Nanobody replacements against a Eubacteriales DUF3006 protein

The nanobody covered a two-part surface on a DUF3006 domain-containing protein from Eubacteriales: a helix with exposed hydrophobic side chains and, beside it, strands and loops rich in acidic residues.

Target sequence: MKQRAIVDRFEGEFIILECDDGKYIKINRANAPAMVGEGMVVWYEDDRILSIDEAETARQEYDLQKRFERLLGRRNLM

Starting nanobody: QVQLVESGGGLVQPGGSLRLSCVDSRSLYRRNVSNWYRQAPGKERELVAALISPNNTLYADSVKGRFTISRDNAKNTVYLQMRDLKPEDTAVYYCNLFSRRTKKDGPWGQGTQVTVSS

This is the structural model for those sequences.
């Protein structure tokens, strides 16, 4: 059954995923699409990254951008 | 045990430079947004810089062009390079890691004091 995770970082030949339950999974780069990058939302099953969820990745990036822009606005942006 | 340790602050003259460091002592696989805040006496803590992703950084207007946030993942360290420091930059500086998963800030440390004075 495939599961969602966020790419946390790269360590040598491994991609480190943070799962929805807070656990971390190591997946070998050979078992992942070449364009996988930090912060991307991915679907994985067993020891393989199956796909990048591009829509959810973009939505999360937008939400983060908006959050931090609002925090900057506390200085009375003109 | 302290989870985030800021260092590199000090007393500096106007126009000077400092590089702040932030080390996650737990070496945990956490959070994907590294950021720096500061708090001057009598003021609220305010965001200074955020590293949302490798190609997406945000800065407060008051520091844009003078401060640079960066991260060295091999060392679990986030940096704030500060140049052309001004008295208005005087504050305690805090790093923080914002979790993409939980949508929450991590715990705050003690911070590092930066004082810009003649």
């Amino acid at each position: 059954m495939k599961q969602r995770a966020i790419v946390d970082r790269f360590e040598g030949e491994f991609i480190i995923l943070e799962c929805d339950d807070g656990k971390y999974i190591k997946i070998n780069r050979a078992n992942a699409p070449a364009m996988v990058g930090e912060g991307m939302v991915v679907w994985y099953e067993d020891d393989r990254i199956l796909s990048i969820d591009e829509a959810e990745t973009a939505r999360q990036e937008y939400d983060l951008q908006k959050r931090f822009e609002r925090l900057l606005g506390r200085r009375n942006l003109m | 045990q302290v989870q985030l340790v800021e260092s590199g602050g000090g007393l500096v003259q106007p126009g000077g430079s400092l590089r702040l460091s932030c080390v996650d002592s737990r070496s945990l696989y956490r959070r994907n947004v590294s950021n720096w805040y500061r708090q001057a006496p009598g003021k609220e803590r305010e965001l200074v810089a955020a590293l949302i992703s490798p190609n997406n950084t945000l800065y407060a207007d008051s520091v844009k062009g003078r401060f640079t946030i960066s991260r060295d993942n091999a060392k679990n360290t986030v940096y704030l390079q500060m140049r052309d420091l001004k008295p208005e930059d005087t504050a305690v500086y805090y790093c923080n890691l914002f979790s993409r998963r939980t949508k929450k800030d991590g715990p705050w440390g003690q911070g590092t004091q930066v004082t810009v004075s003649s």

Numbering runs sequentially along each chain, without an antibody scheme. All structures and effects here are computational, with each outcome decided by a prediction and none by an assay.

Initially, the binder's Val33, Leu47, Ile52, Leu58 and Phe98 gathered around Phe68 of the target helix, while its Arg31 and Arg101 paired with the target's Glu18. Each variant was built on, and compared with, the best design up to that point, called the baseline.

A50S altered a CDR2 alanine that rested against the target's Phe68. Predicted affinity was essentially unchanged, and alanine stayed. Ser50 made the same contact, suggesting room for a hydroxyl but nothing for it to gain.

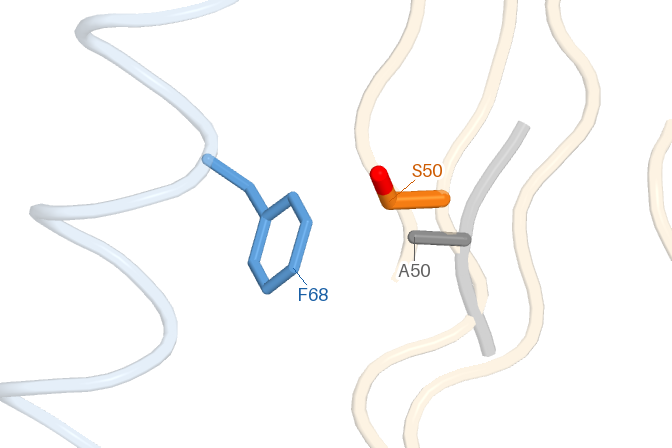
A50S beside target Phe68, with the old side chain gray, the new one orange and target residues blue. Dashes in these pictures mark polar contacts in a single prediction; only those that persist from model to model count as bonds in the text.

Y29S/R31S changed CDR1, where Tyr29 had no consistent target contact and Arg31 formed a salt bridge with the target's Glu18. The pair was predicted to strengthen binding and became the baseline. Both serines and the backbones of binder residues 30 and 31 hydrogen-bonded to the target's Asp8, while framework Asn73 lost its bond to target Glu38. Smaller side chains probably let the loop settle around Asp8, though neither replacement can be credited alone.

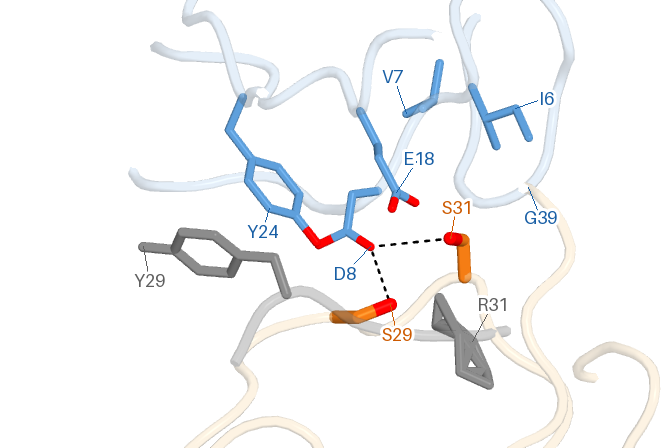
Y29S/R31S near target Asp8, Glu18 and Tyr24, with the old binder laid onto the new pose.

In CDR3, F98M replaced a ring that lay against the target's Leu64, Arg67 and Phe68. The computed effect was neutral, and it was not adopted. Met98 kept Arg67 and Phe68, while the binder's Lys103 picked up Leu64, perhaps compensating for the lost ring.

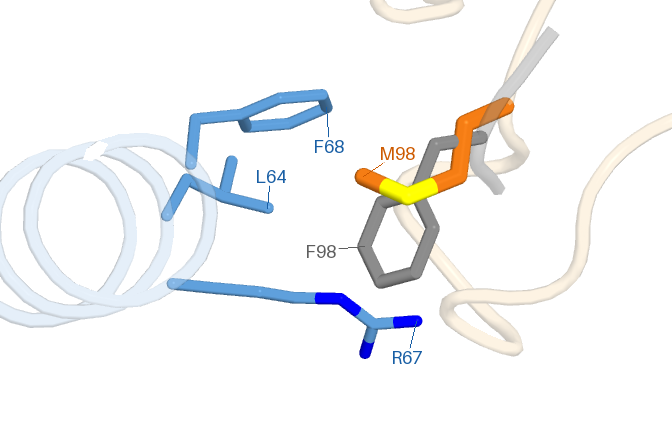
F98M with target Leu64, Arg67 and Phe68.

S31R/L58R put arginines in place of the serine bonded to target Asp8 and the CDR2 leucine touching target Gln65, Phe68 and Leu72. Predicted affinity fell sharply, and both were discarded. Arg31 regained the Glu18 salt bridge but lost the Asp8 hydrogen bonds, and Arg58 no longer reached Phe68. Both parts of the interface were disturbed, so either replacement could have contributed.

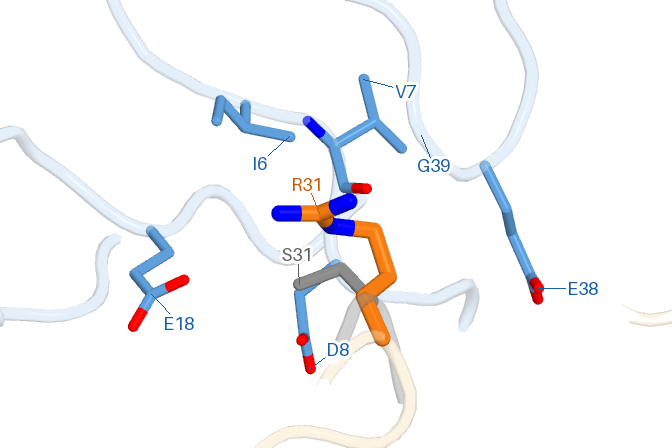
S31R with target Ile6, Asp8 and Glu18.

T102S trimmed a CDR3 threonine that made no lasting contact with the target. It left predicted binding about the same, so threonine remained. Ser102 also stayed clear of the target, which likely made the missing methyl group unimportant.

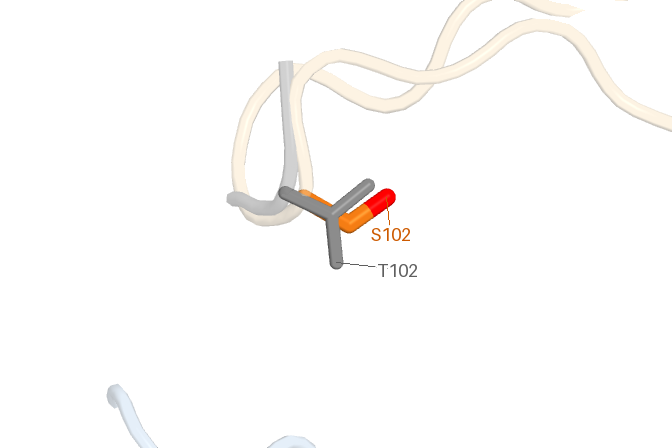
T102S, with no target residue close enough to draw.

L58H changed only the leucine lying against the target's Gln65, Phe68 and Leu72. It was predicted to destabilize the complex and was dropped. His58 touched Gln65 and Glu69 but neither hydrophobic residue, and the binder's Asn56 lost its hydrogen bond to Gln65. A polar ring apparently made a poor cover for this nonpolar patch.

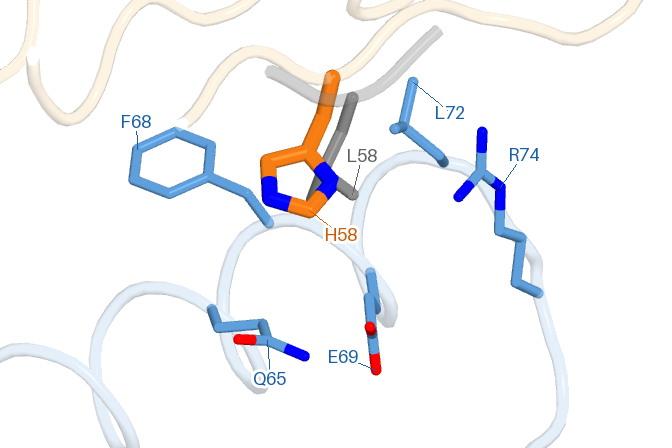
L58H with target Gln65, Phe68, Glu69 and Leu72.

L58S put a much smaller residue at the same helix contact. This was computed to be unfavorable, and leucine stayed. Ser58 only grazed the target's Glu69 and Leu72. Arginine, histidine and serine had all lost Phe68, suggesting that this position needed nonpolar bulk to reach it.

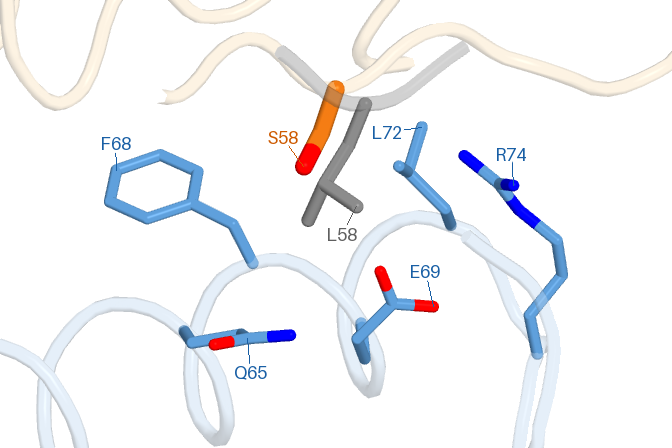
L58S with target Gln65, Phe68, Glu69 and Leu72.

With S29R, a long cationic side chain replaced a serine hydrogen-bonded to the target's Asp8. Predicted affinity hardly moved, and the baseline stood. Arg29 lay against target Tyr24 and hydrogen-bonded to it, while the backbone of binder Leu28 bonded to target Arg9. These gains may have offset the lost Asp8 bond and the closer approach of binder Arg30 to the like-charged Arg9.

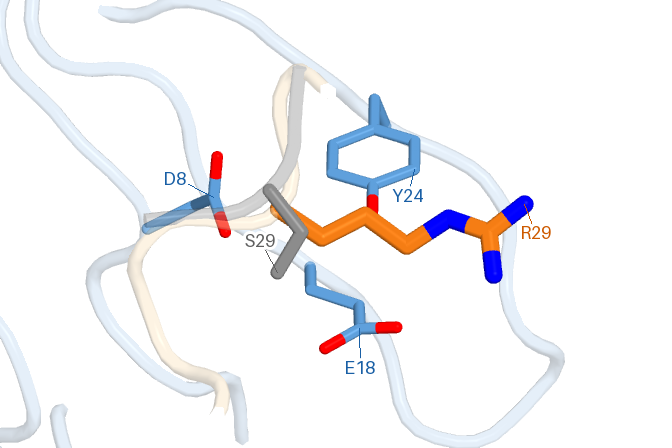
S29R with target Asp8, Glu18 and Tyr24.

R30Q/F98Q altered Arg30, which touched target Arg9 and bonded to Asp8 through its backbone, together with the phenylalanine against the target helix. No clear change in binding was predicted, and neither was retained. Gln30 preserved both contacts, as fits a bond made by the main chain. Gln98 kept only Phe68, hinting that the ring was dispensable, although opposing effects could have cancelled.

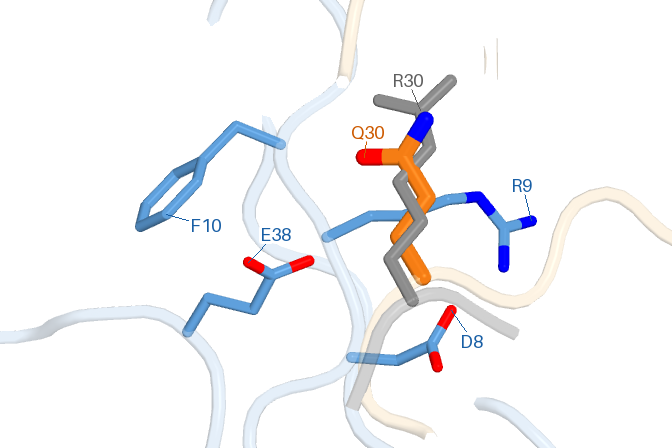
R30Q with target Asp8, Arg9, Phe10 and Glu38.

F98L exchanged the ring contacting target Leu64, Arg67 and Phe68 for a branched aliphatic group. The complex was predicted to be about as stable, so Phe98 remained. Like methionine, leucine kept Arg67 and Phe68, and the backbone of binder Lys103 bonded to Arg67. The lost Leu64 contact seemed to matter little.

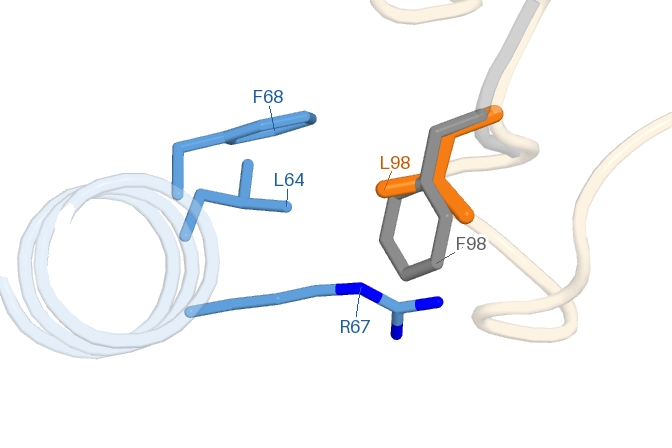
F98L with target Leu64, Arg67 and Phe68.

V33P placed proline in CDR1, where valine touched the target's Leu64 and Phe68. It was expected to enhance affinity and joined the baseline. Pro33 touched the same residues, but new bonds appeared nearby: binder Arg30 formed a salt bridge with target Glu38, Asn32 hydrogen-bonded to Glu18, and Arg100 left Glu61 and bonded to the Gly39 backbone. Proline restricts the main chain and may have held the loop in a shape suited to the strands.

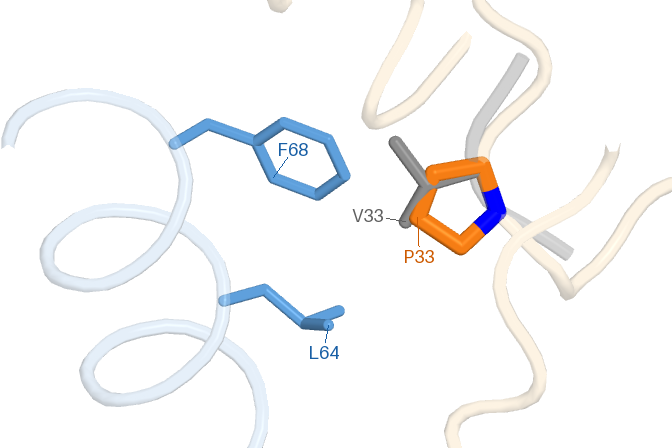
V33P with target Leu64 and Phe68.

K103G removed a CDR3 lysine that sat near the like-charged Arg59 of the target. The result was computed to be neutral and was not carried forward. Gly103 just brushed target Arg67, and binder Arg101 gained contact with Asp21. Any repulsion relieved was probably small, or offset by a looser loop.

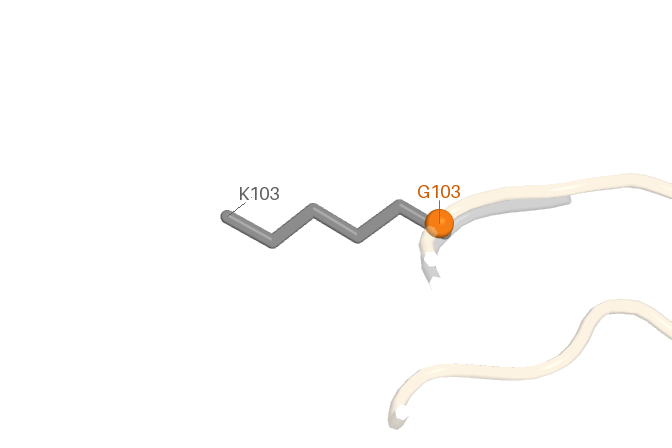
K103G, with no target residue close enough to draw.

S31R/P33V restored the starting residues in place of the serine on target Asp8 and the proline against Leu64 and Phe68. The combination was predicted to weaken binding and was set aside. Arg31 again traded Asp8 for Glu18, and although Val33 kept the helix contacts, the Asn32 and Arg100 hydrogen bonds that had arrived with proline disappeared. Both reversals plausibly played a part.

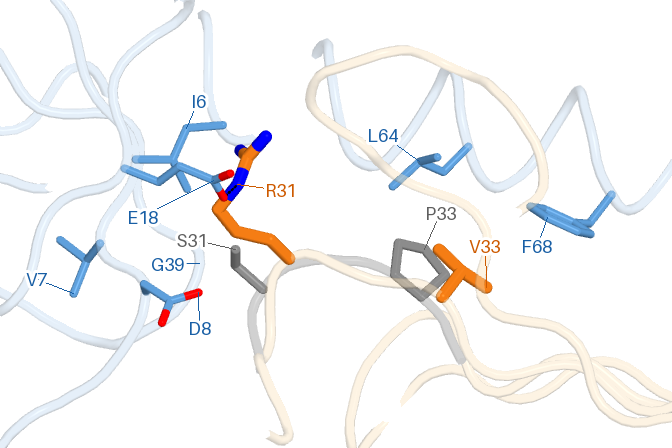
S31R/P33V with target Asp8, Glu18, Leu64 and Phe68.

S34V changed a CDR1 serine with no persistent contact to the target. Predicted affinity rose, and valine entered the baseline. Val34 did not engage the target either, and the only addition was binder Arg101 touching target Asp21. The contacts do not explain the gain; valine may have supported the loop by filling space within the nanobody.

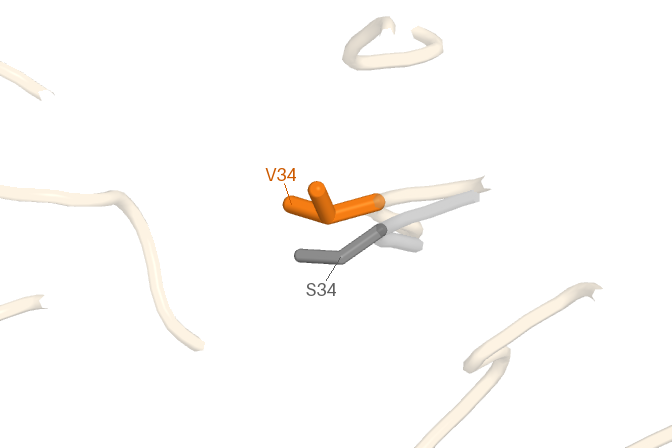
S34V, with no target residue close enough to draw.

S31G removed the side chain of the serine that held target Asp8 through both hydroxyl and backbone. It was expected to reduce affinity, and serine was kept. Gly31 still bonded to Asp8 through its main chain, but the hydroxyl bond was gone, as was the backbone bond from binder Arg30. Smallness alone seemed insufficient: serine probably both gripped the aspartate and steadied the loop.

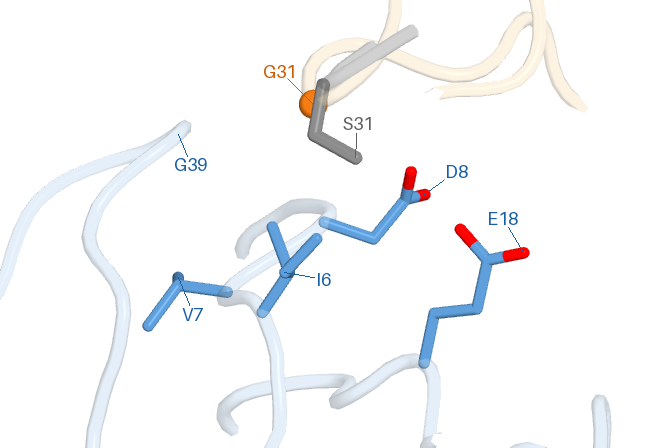
S31G with target Ile6, Asp8 and Glu18.

F98A cut the side chain facing target Leu64, Arg67 and Phe68 down to a methyl group. Predicted binding stayed roughly level, and the baseline was unchanged. Ala98 made only glancing contact with Phe68, and binder Arg100 left Gly39, while Ser53 and Asn56 gained hydrogen bonds to target Glu61. The ring's contacts appeared replaceable through adjustments elsewhere.

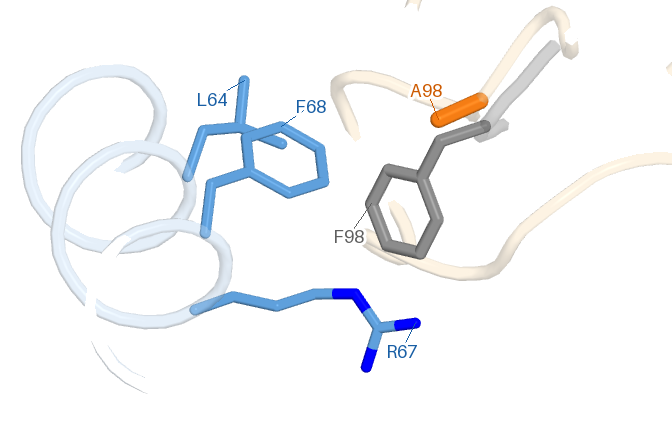
F98A with target Leu64, Arg67 and Phe68.

S27G/R30K altered Ser27, which lightly touched the target's Arg9 and Glu11, and Arg30, which contacted Asp8, Arg9 and Glu38. The pair was computed to be unfavorable and was not kept. Lys30 reproduced the arginine's contacts, including the Glu38 salt bridge, while Gly27 made no regular contact. The contacts offer little explanation; glycine may have loosened the loop, or lysine may have paired less well.

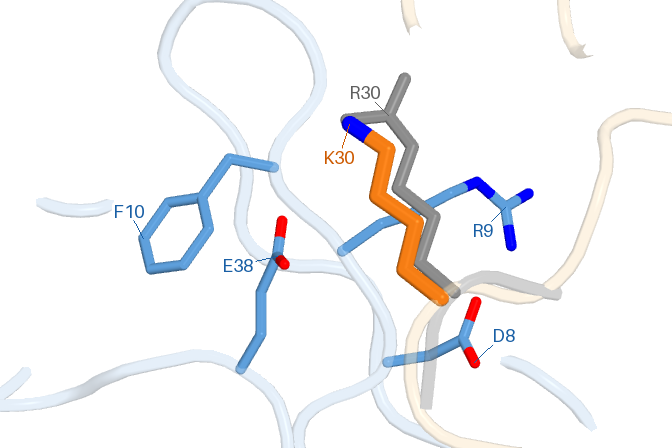
R30K with target Asp8, Arg9, Phe10 and Glu38.

F98I introduced a beta-branched residue where the ring met target Leu64, Arg67 and Phe68. Predicted affinity fell, so phenylalanine stayed. Ile98 kept Arg67 and Phe68, but binder Asn32 lost its bond to target Glu18, and Arg100 moved from Gly39 to Glu61. Since alanine was tolerated, lost bulk was an unlikely cause; branching next to the backbone may have displaced the neighboring loops.

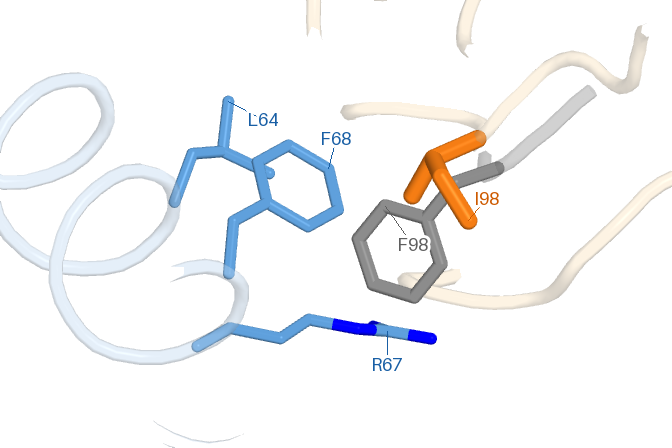
F98I with target Leu64, Arg67 and Phe68.

F98Y/R100F added a hydroxyl to that same ring and replaced Arg100, which touched target Ile6 and Leu64 and hydrogen-bonded to Gln60 and the Gly39 backbone. This was predicted to destabilize the complex severely and was rejected. Tyr98 kept the ring's contacts, whereas Phe100 touched only Ile6 and Gln60, without hydrogen bonds. Losing the arginine was the likelier cause, though the two effects were not separated.

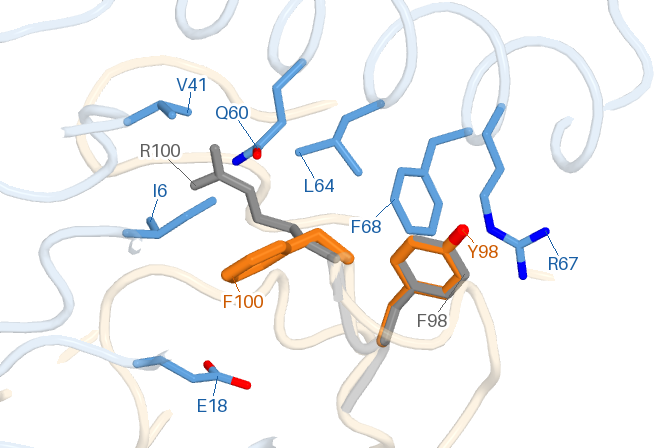
F98Y/R100F with target Ile6, Gln60, Leu64, Arg67 and Phe68.

The best design overall carried Y29S/R31S/V33P/S34V, all in CDR1. It was predicted to bind far more strongly than the starting nanobody, and its interface was modelled with confidence.

Final nanobody: QVQLVESGGGLVQPGGSLRLSCVDSRSLSRSNPVNWYRQAPGKERELVAALISPNNTLYADSVKGRFTISRDNAKNTVYLQMRDLKPEDTAVYYCNLFSRRTKKDGPWGQGTQVTVSS

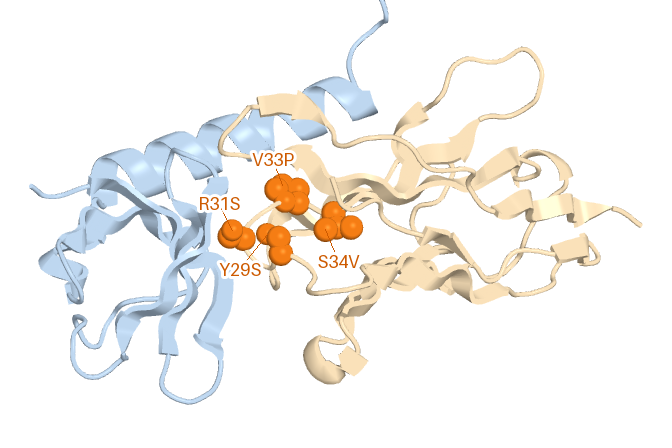
The final complex, with the target pale blue, the binder pale orange and side chains that differ from the start as orange spheres.

For this target, the predictions favor a binder that covers the hydrophobic face of the helix while hydrogen-bonding to the acidic strands. Pro33, Leu47, Ile52 and Leu58 of the binder surrounded target Phe68, extending to Leu64 and Leu72. Position 58 favored leucine over polar residues. Position 98 tolerated several sizes down to alanine, but not isoleucine.

On the strand side, the predictions favor Ser31 on target Asp8, in a loop containing Pro33 and Val34; glycine at 31, and both combinations with arginine there, fared worse. Binder Arg100 linked the strands to the helix and seems worth preserving, as do the untested salt bridges from Arg101 to target Glu18 and Asp105 to target Arg67. Positions 29, 50, 102 and 103 accepted their single replacements with little predicted effect. What the predictions argue against is polarity at 58, an aromatic pair like Tyr98 with Phe100, and changes likely to loosen CDR1 or pull it away from Asp8.